# Mutating a minibinder against a Nitrospira dioxygenase

The target is an Fe2OG dioxygenase domain-containing protein from an unclassified Nitrospira, possibly just one domain of it. Its binding site is largely hydrophobic, made of an aromatic-rich helix with neighbouring strands and loops.

Target sequence: MGPCERKLFLDIFYFCFFLELVESFPNIRQRHVNFNFYSYGAGDCLPTHDDTDEAYAANRDRPPPLRRLALATYVHSEWNTDWGGELIIYHARKDPRGNRVLDVAQCIAPEPGSLALFAVPRFHRVCRVDALAGEHKRLSIAGWFMTEHDA

Starting binder, 93 residues: SGVLVINLPFEQLEKVILFLLAGPDGVEKLLKESKDDDDDDDDDEEEEKKKLKAKLKVVQDIIKFLKAVNPDNTEGIERFERLEKEVEKMLEN

Structure prediction before any mutation:
Amino acid sequence: MGPCERKLFLDIFYFCFFLELVESFPNIRQRHVNFNFYSYGAGDCLPTHDDTDEAYAANRDRPPPLRRLALATYVHSEWNTDWGGELIIYHARKDPRGNRVLDVAQCIAPEPGSLALFAVPRFHRVCRVDALAGEHKRLSIAGWFMTEHDA
Amino acid sequence: SGVLVINLPFEQLEKVILFLLAGPDGVEKLLKESKDDDDDDDDDEEEEKKKLKAKLKVVQDIIKFLKAVNPDNTEGIERFERLEKEVEKMLEN
């Protein structure tokens, strides 16, 4: 074990993971500034997308920063399985006719205190929060680690 | 394999939030200002082994994730592989 006590080392383990992960991508821009709080109540969802910023790129004279990793972590105190709000991760493939088909790869409940991380681009969505949630909110911190293109 | 999901204890969630909002400098300040006292009941060897096994799984999932999304980072992967061996040694006593 290094200079850290075993307990302290295990307690800071998750922070060391994020540092190592971010350092795997050279030229990460603003490692911590593209994260925001989000609140989804009953009826709210996020339709399928892959996190590429094509609309931003089309409206700019310069290449935009590249989204490399998407992260979401859930900060609500409890979440019932009947309240929906699942993160669905897809695998994209082509059918025999050449059309894009999205197969469900993983369905991730927004478990309190859980964190999901995936490389961009990746097709995903947030399923609608069910009316059964009532006044409960699906609360998250989510965003991207990004690199800048030197142009 | 291209997706990593981690379940965090509540006290770790606060630290993750600080990292996401304040970055590495904020995390360093937090570690320096951490409490001296520990609220845990320290004692249950079986419970500690369960926590180590959970952390071992997280390390293994991180290695798989890095190999899937950034395989050229051999240095980063090797660091986590060394950590995996260290946690395995803690479990084998």

The binder pairs its first strand with a target strand and sets its helices against the site. All structures and binding effects described here are computed, and none has been measured. Each candidate is made from the working design, the best so far, and compared with it. Mutations always refer to the binder.

1. What does F19K/D40G do to predicted binding? F19, in binder helix 1, sits among target F15, F18, L19 and F145, while D40 in helix 2 only grazes target K7. Result: Predicted binding is reduced, and the starting design stays. The candidate cannot be placed reliably on the target. Putting a charged lysine in a hydrophobic cluster is the likely cause, though glycine could also loosen helix 2.

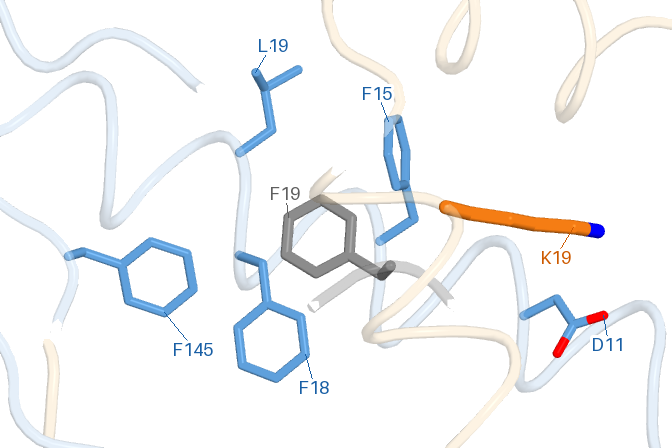
F19K beside target F15, F18, L19 and F145, with the old side chain gray, the new one orange and target residues blue. The close-ups each come from a single predicted structure, whose polar contacts are dashed; the discussion ignores those that don't recur across predictions.

2. Binder loop residue N73 rests against target S24, and E86 in helix 4 brushes target M1 and F9. How does N73D/E86T fare? Result: It is expected to reduce affinity and is dropped. No dependable bound arrangement emerges, and the modest original contacts do not explain why.

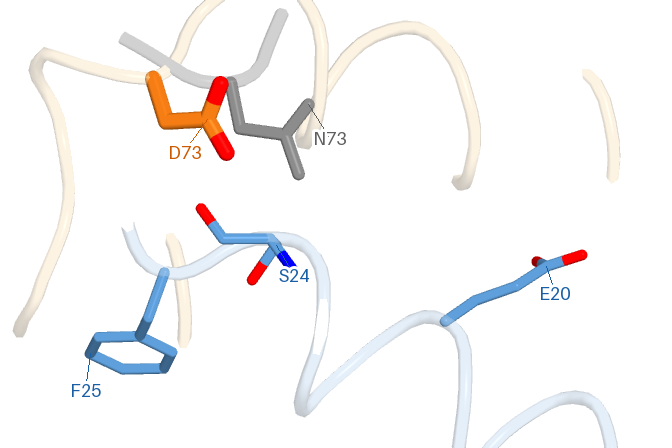
N73D with target E20, S24 and F25.

3. What follows from F19Y/K55Q? Binder F19 lies in the cluster around target F15 and F18, while K55 in helix 3 touches target L10 and hydrogen-bonds to its backbone. Result: Predicted binding is improved, and both mutations enter the working design. Y19 retains the phenylalanine's partners. Q55 keeps the hydrogen bond and adds target F13 and Y14, although binder M90 loses target R6. A neutral amide may suit these aromatic neighbours better than a charge does, but neither mutation is tested alone.

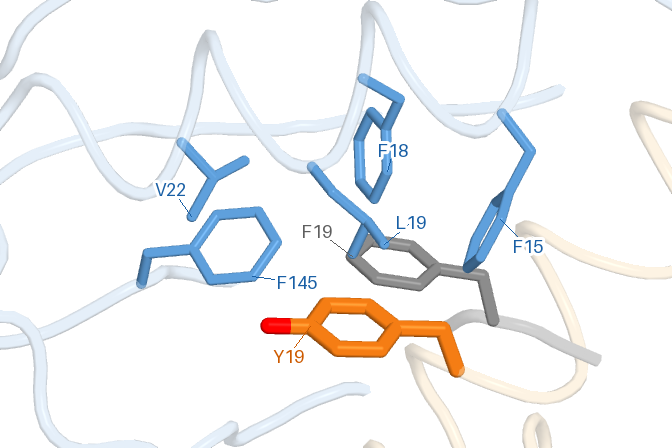
F19Y with target F15, F18, L19 and F145.

4. Binder Y19 contacts target F15, F18, L19 and F145, and L83 in helix 4 meets target F9, F13 and F17. What is the effect of Y19E/L83A? Result: The pair is expected to reduce affinity, so the working design stands. E19 loses target F18 and F145, and A83 keeps only target F17. Both mutations give up hydrophobic contact, and either could account for the decline.

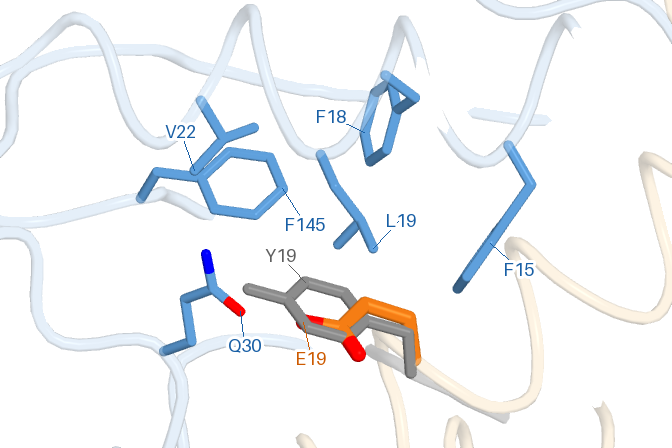
Y19E with target F15, F18, L19 and F145.

5. How does I6M/Q12S compare? I6, on the binder strand, touches target L115 and shares a backbone hydrogen bond with it. Q12 in helix 1 leans on target Y14 and hydrogen-bonds to the backbone of target D11 and F15. Result: Predicted binding is essentially unchanged, and neither mutation is kept. M6 preserves only the backbone bond, and S12 only the Y14 contact. A new hydrogen bond from binder Y19 to target Q30 may offset the losses.

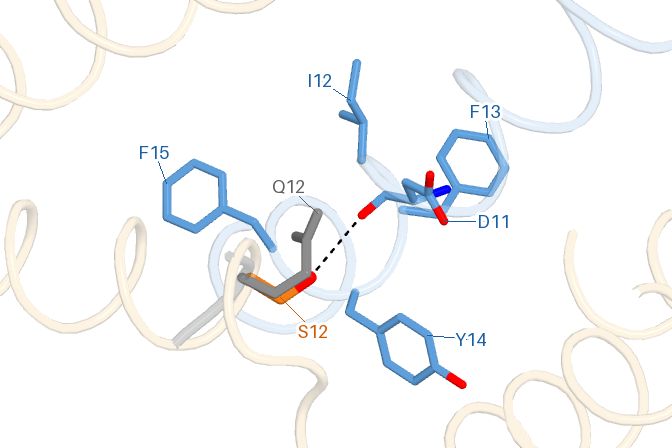
Q12S with target D11, Y14 and F15.

6. Binder L8, on the strand, lies against target Y14 and L115, and V69 in helix 3 meets target F25 and A119. What happens with L8F/V69T? Result: Expected affinity stays about level, and the working design is retained. Binder F8 adds target F18 and shows a backbone hydrogen bond with target G113. T69 loses target F25, while binder N73 gains a hydrogen bond to target S24. The gains and the loss may cancel.

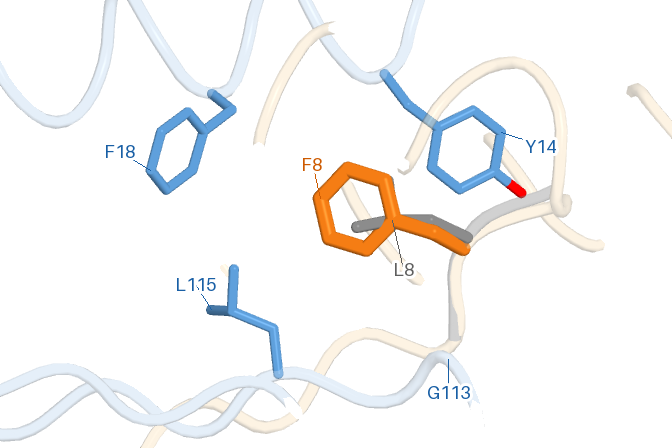
L8F with target Y14, F18, G113 and L115.

7. What does L20W do on its own? This leucine in binder helix 1 nestles against target F35, L71 and F145. Result: Predicted binding is reduced, and leucine stays. The candidate has no well-defined position on the target. Since tryptophan is also hydrophobic, the likely problem is that its large, rigid ring does not fit the space leucine occupies.

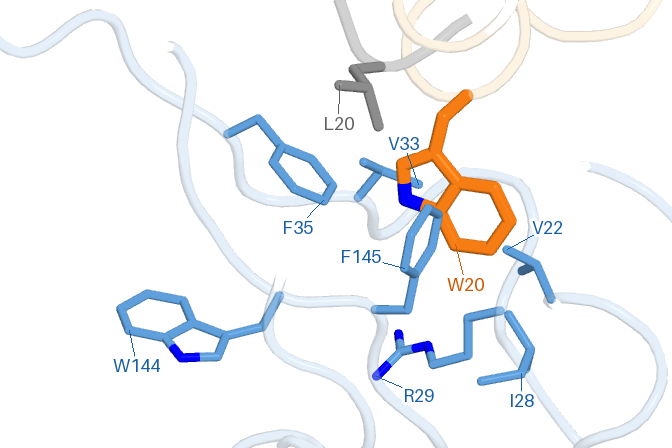
L20W laid onto the earlier design's pose, with target V33, F35, W144 and F145.

8. Binder D25 in helix 2 makes glancing contact with target R31. Binder Q55 hydrogen-bonds to the backbone of target L10 and touches target L10, F13 and Y14. How does D25W/Q55I fare? Result: It is expected to reduce affinity and is set aside. Its placement is too uncertain for new contacts to be read. Isoleucine cannot make glutamine's side-chain hydrogen bond, but its branched shape or the bulky tryptophan could equally be responsible.

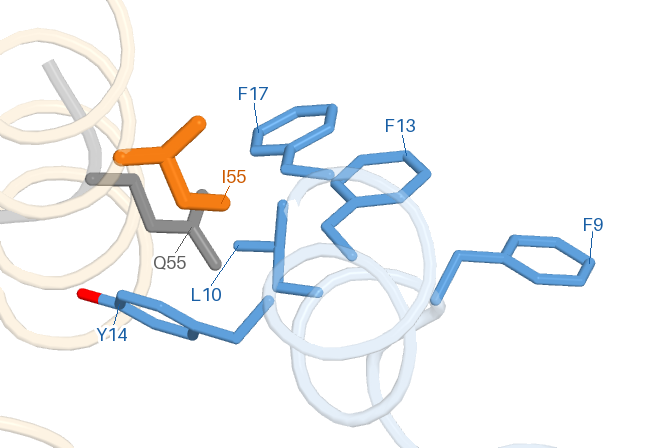
Q55I with target L10, F13 and Y14.

9. What about Q55S/R79N? Binder Q55 again starts beside target L10, F13 and Y14, and R79 in helix 4 forms a salt bridge with target E20. Result: Predicted binding is about the same, so the pair is not adopted. S55 touches only target F13, and N79 scarcely reaches E20. Neither the hydrogen bond nor the salt bridge seems essential, which suggests that losing that hydrogen bond does not by itself explain candidate 8.

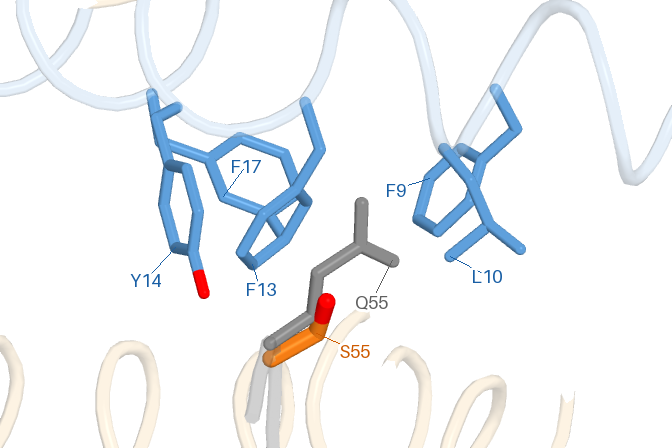
Q55S with target L10, F13 and Y14.

10. K15 in binder helix 1 lies against target F15. What is expected of K15L alone? Result: This mutation is expected to enhance affinity, and it joins the working design. L15 touches the same ring, and binder Q12 gains a hydrogen bond to the backbone of target Y14. Leucine probably gives the phenylalanine a better nonpolar partner, with no charge to accommodate at the interface.

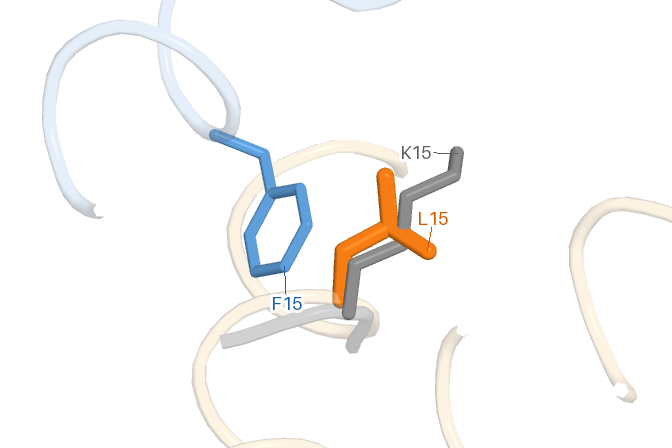
K15L with target F15.

11. What does F65W/F80K do? F65 in binder helix 3 sits among target L21, L69, L117 and F118, and F80 in helix 4 meets target F17, E20 and L21. Result: Predicted binding is greatly reduced, and both phenylalanines stay. No trustworthy complex is obtained. Tryptophan may overfill its pocket, while lysine brings charge to a partly hydrophobic patch, and the two effects cannot be separated.

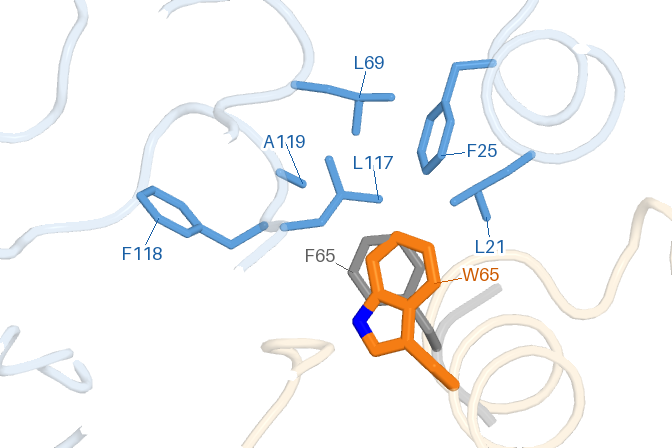
F65W with target L21, L69, L117 and F118.

12. In binder helix 3, V59 touches target F13, and F65 occupies the pocket lined by target L21, L69, L117 and F118. How does V59F/F65Y compare? Result: The pair is expected to reduce affinity sharply and is discarded. Its bound arrangement is unresolved. Both large declines so far involve position 65, hinting that the pocket accepts neither extra bulk nor a hydroxyl, although crowding by F59 may also contribute.

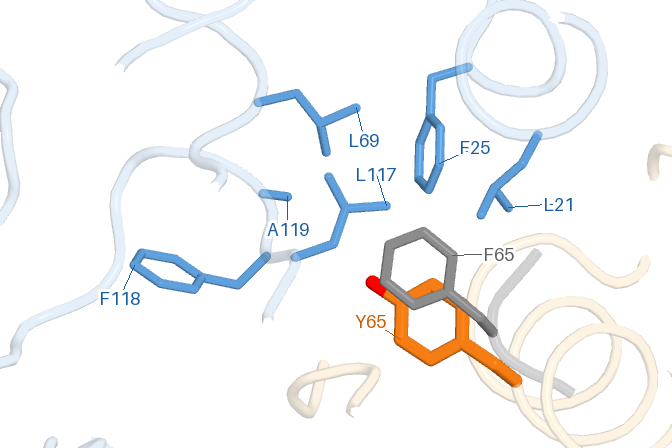
F65Y with target L21, L69, L117 and F118.

13. What comes of L8P/V16I? Binder L8 contacts target Y14 and L115 and shares a backbone hydrogen bond with target G113, while V16 in helix 1 touches target F18. Result: Predicted binding hardly moves, and the working design stands. P8, lacking a backbone NH, loses the hydrogen bond and keeps only target Y14. I16 reaches target F15, F18 and L115, which may compensate, though contacts also shift elsewhere.

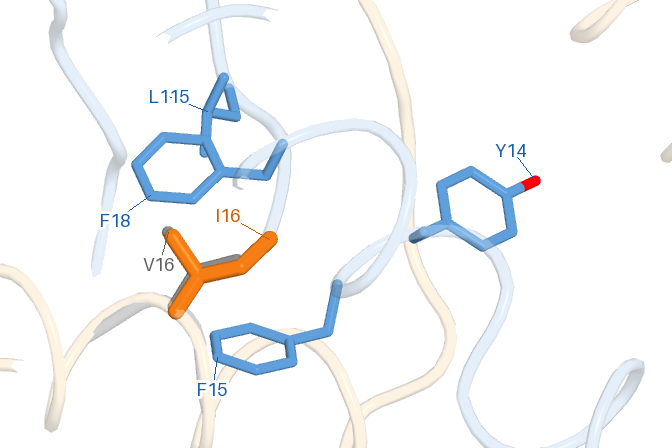
V16I with target F15, F18 and L115.

14. In binder helix 3, K51 skims target L10 and V58 rests on target Y14. What is the effect of K51S/V58L? Result: Predicted binding is greatly improved, and both mutations are carried forward. L58 spans target F13, Y14 and F17, whereas S51 only brushes target F9 and F13. Among other shifts, binder L15 gains target I12, and binder I6 and L8 lose their packing against target L115. Leucine's longer reach across the aromatic face is a plausible explanation, but removing the lysine may matter too.

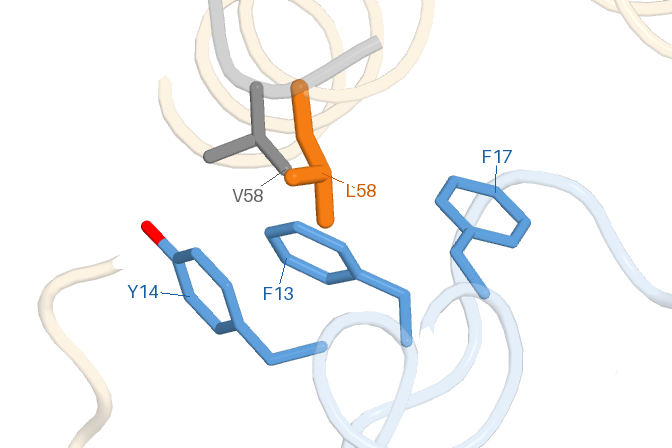
V58L with target F13, Y14 and F17.

15. How does V5I/D43Y fare? V5 on the binder strand touches target I108, and binder loop residue D43 has no lasting contact with the target. Result: Predicted binding is effectively unchanged, and neither mutation is kept. I5 adds target A116 without evident benefit, and Y43 finds no steady partner.

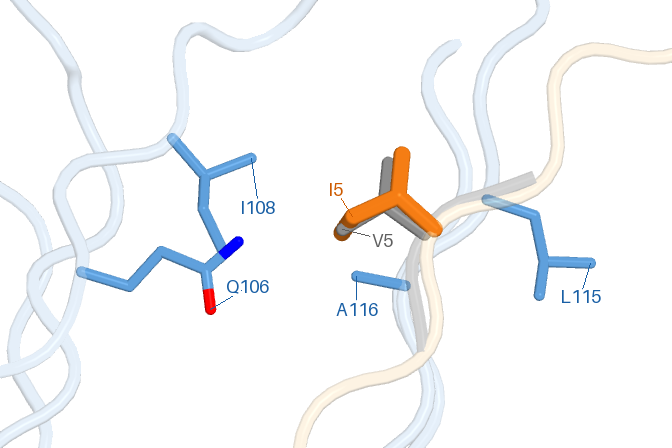
V5I with target I108 and A116.

The best design overall carries K15L/F19Y/K51S/K55Q/V58L, and its predicted binding is far better than that of the starting design, with a confidently modelled interface.

Final sequence: SGVLVINLPFEQLELVILYLLAGPDGVEKLLKESKDDDDDDDDDEEEEKKSLKAQLKLVQDIIKFLKAVNPDNTEGIERFERLEKEVEKMLEN

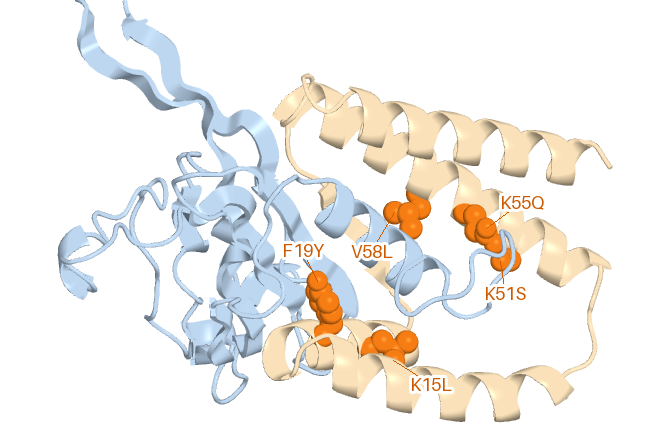
The final complex, with the target pale blue, the binder pale orange and side chains that differ from the start as orange spheres.

The predictions favor a binder that covers the target's aromatic helix with uncharged, mostly hydrophobic side chains. That means leucine at binder position 15 against target F15, an aromatic ring at 19 beside target F18 and F145, and leucine at 58 across target F13, Y14 and F17, with neutral polar residues at 51 and 55. Of these, only L15 is tested in isolation. The binder strand adds backbone pairing with target L115 and L117, and its positions 5, 6 and 8 tolerate the substitutions tried.

The predictions also favor keeping binder L20 and F65, whose pockets appear sensitive to size and shape, and, less certainly, F80 and L83. They argue against charge at 19, larger rings at 20 or 65, and the pairs N73D/E86T and D25W/Q55I. The side-chain hydrogen bonds of binder Q12 and Q55 and the salt bridge of R79 appear to matter less than well-fitted nonpolar contact.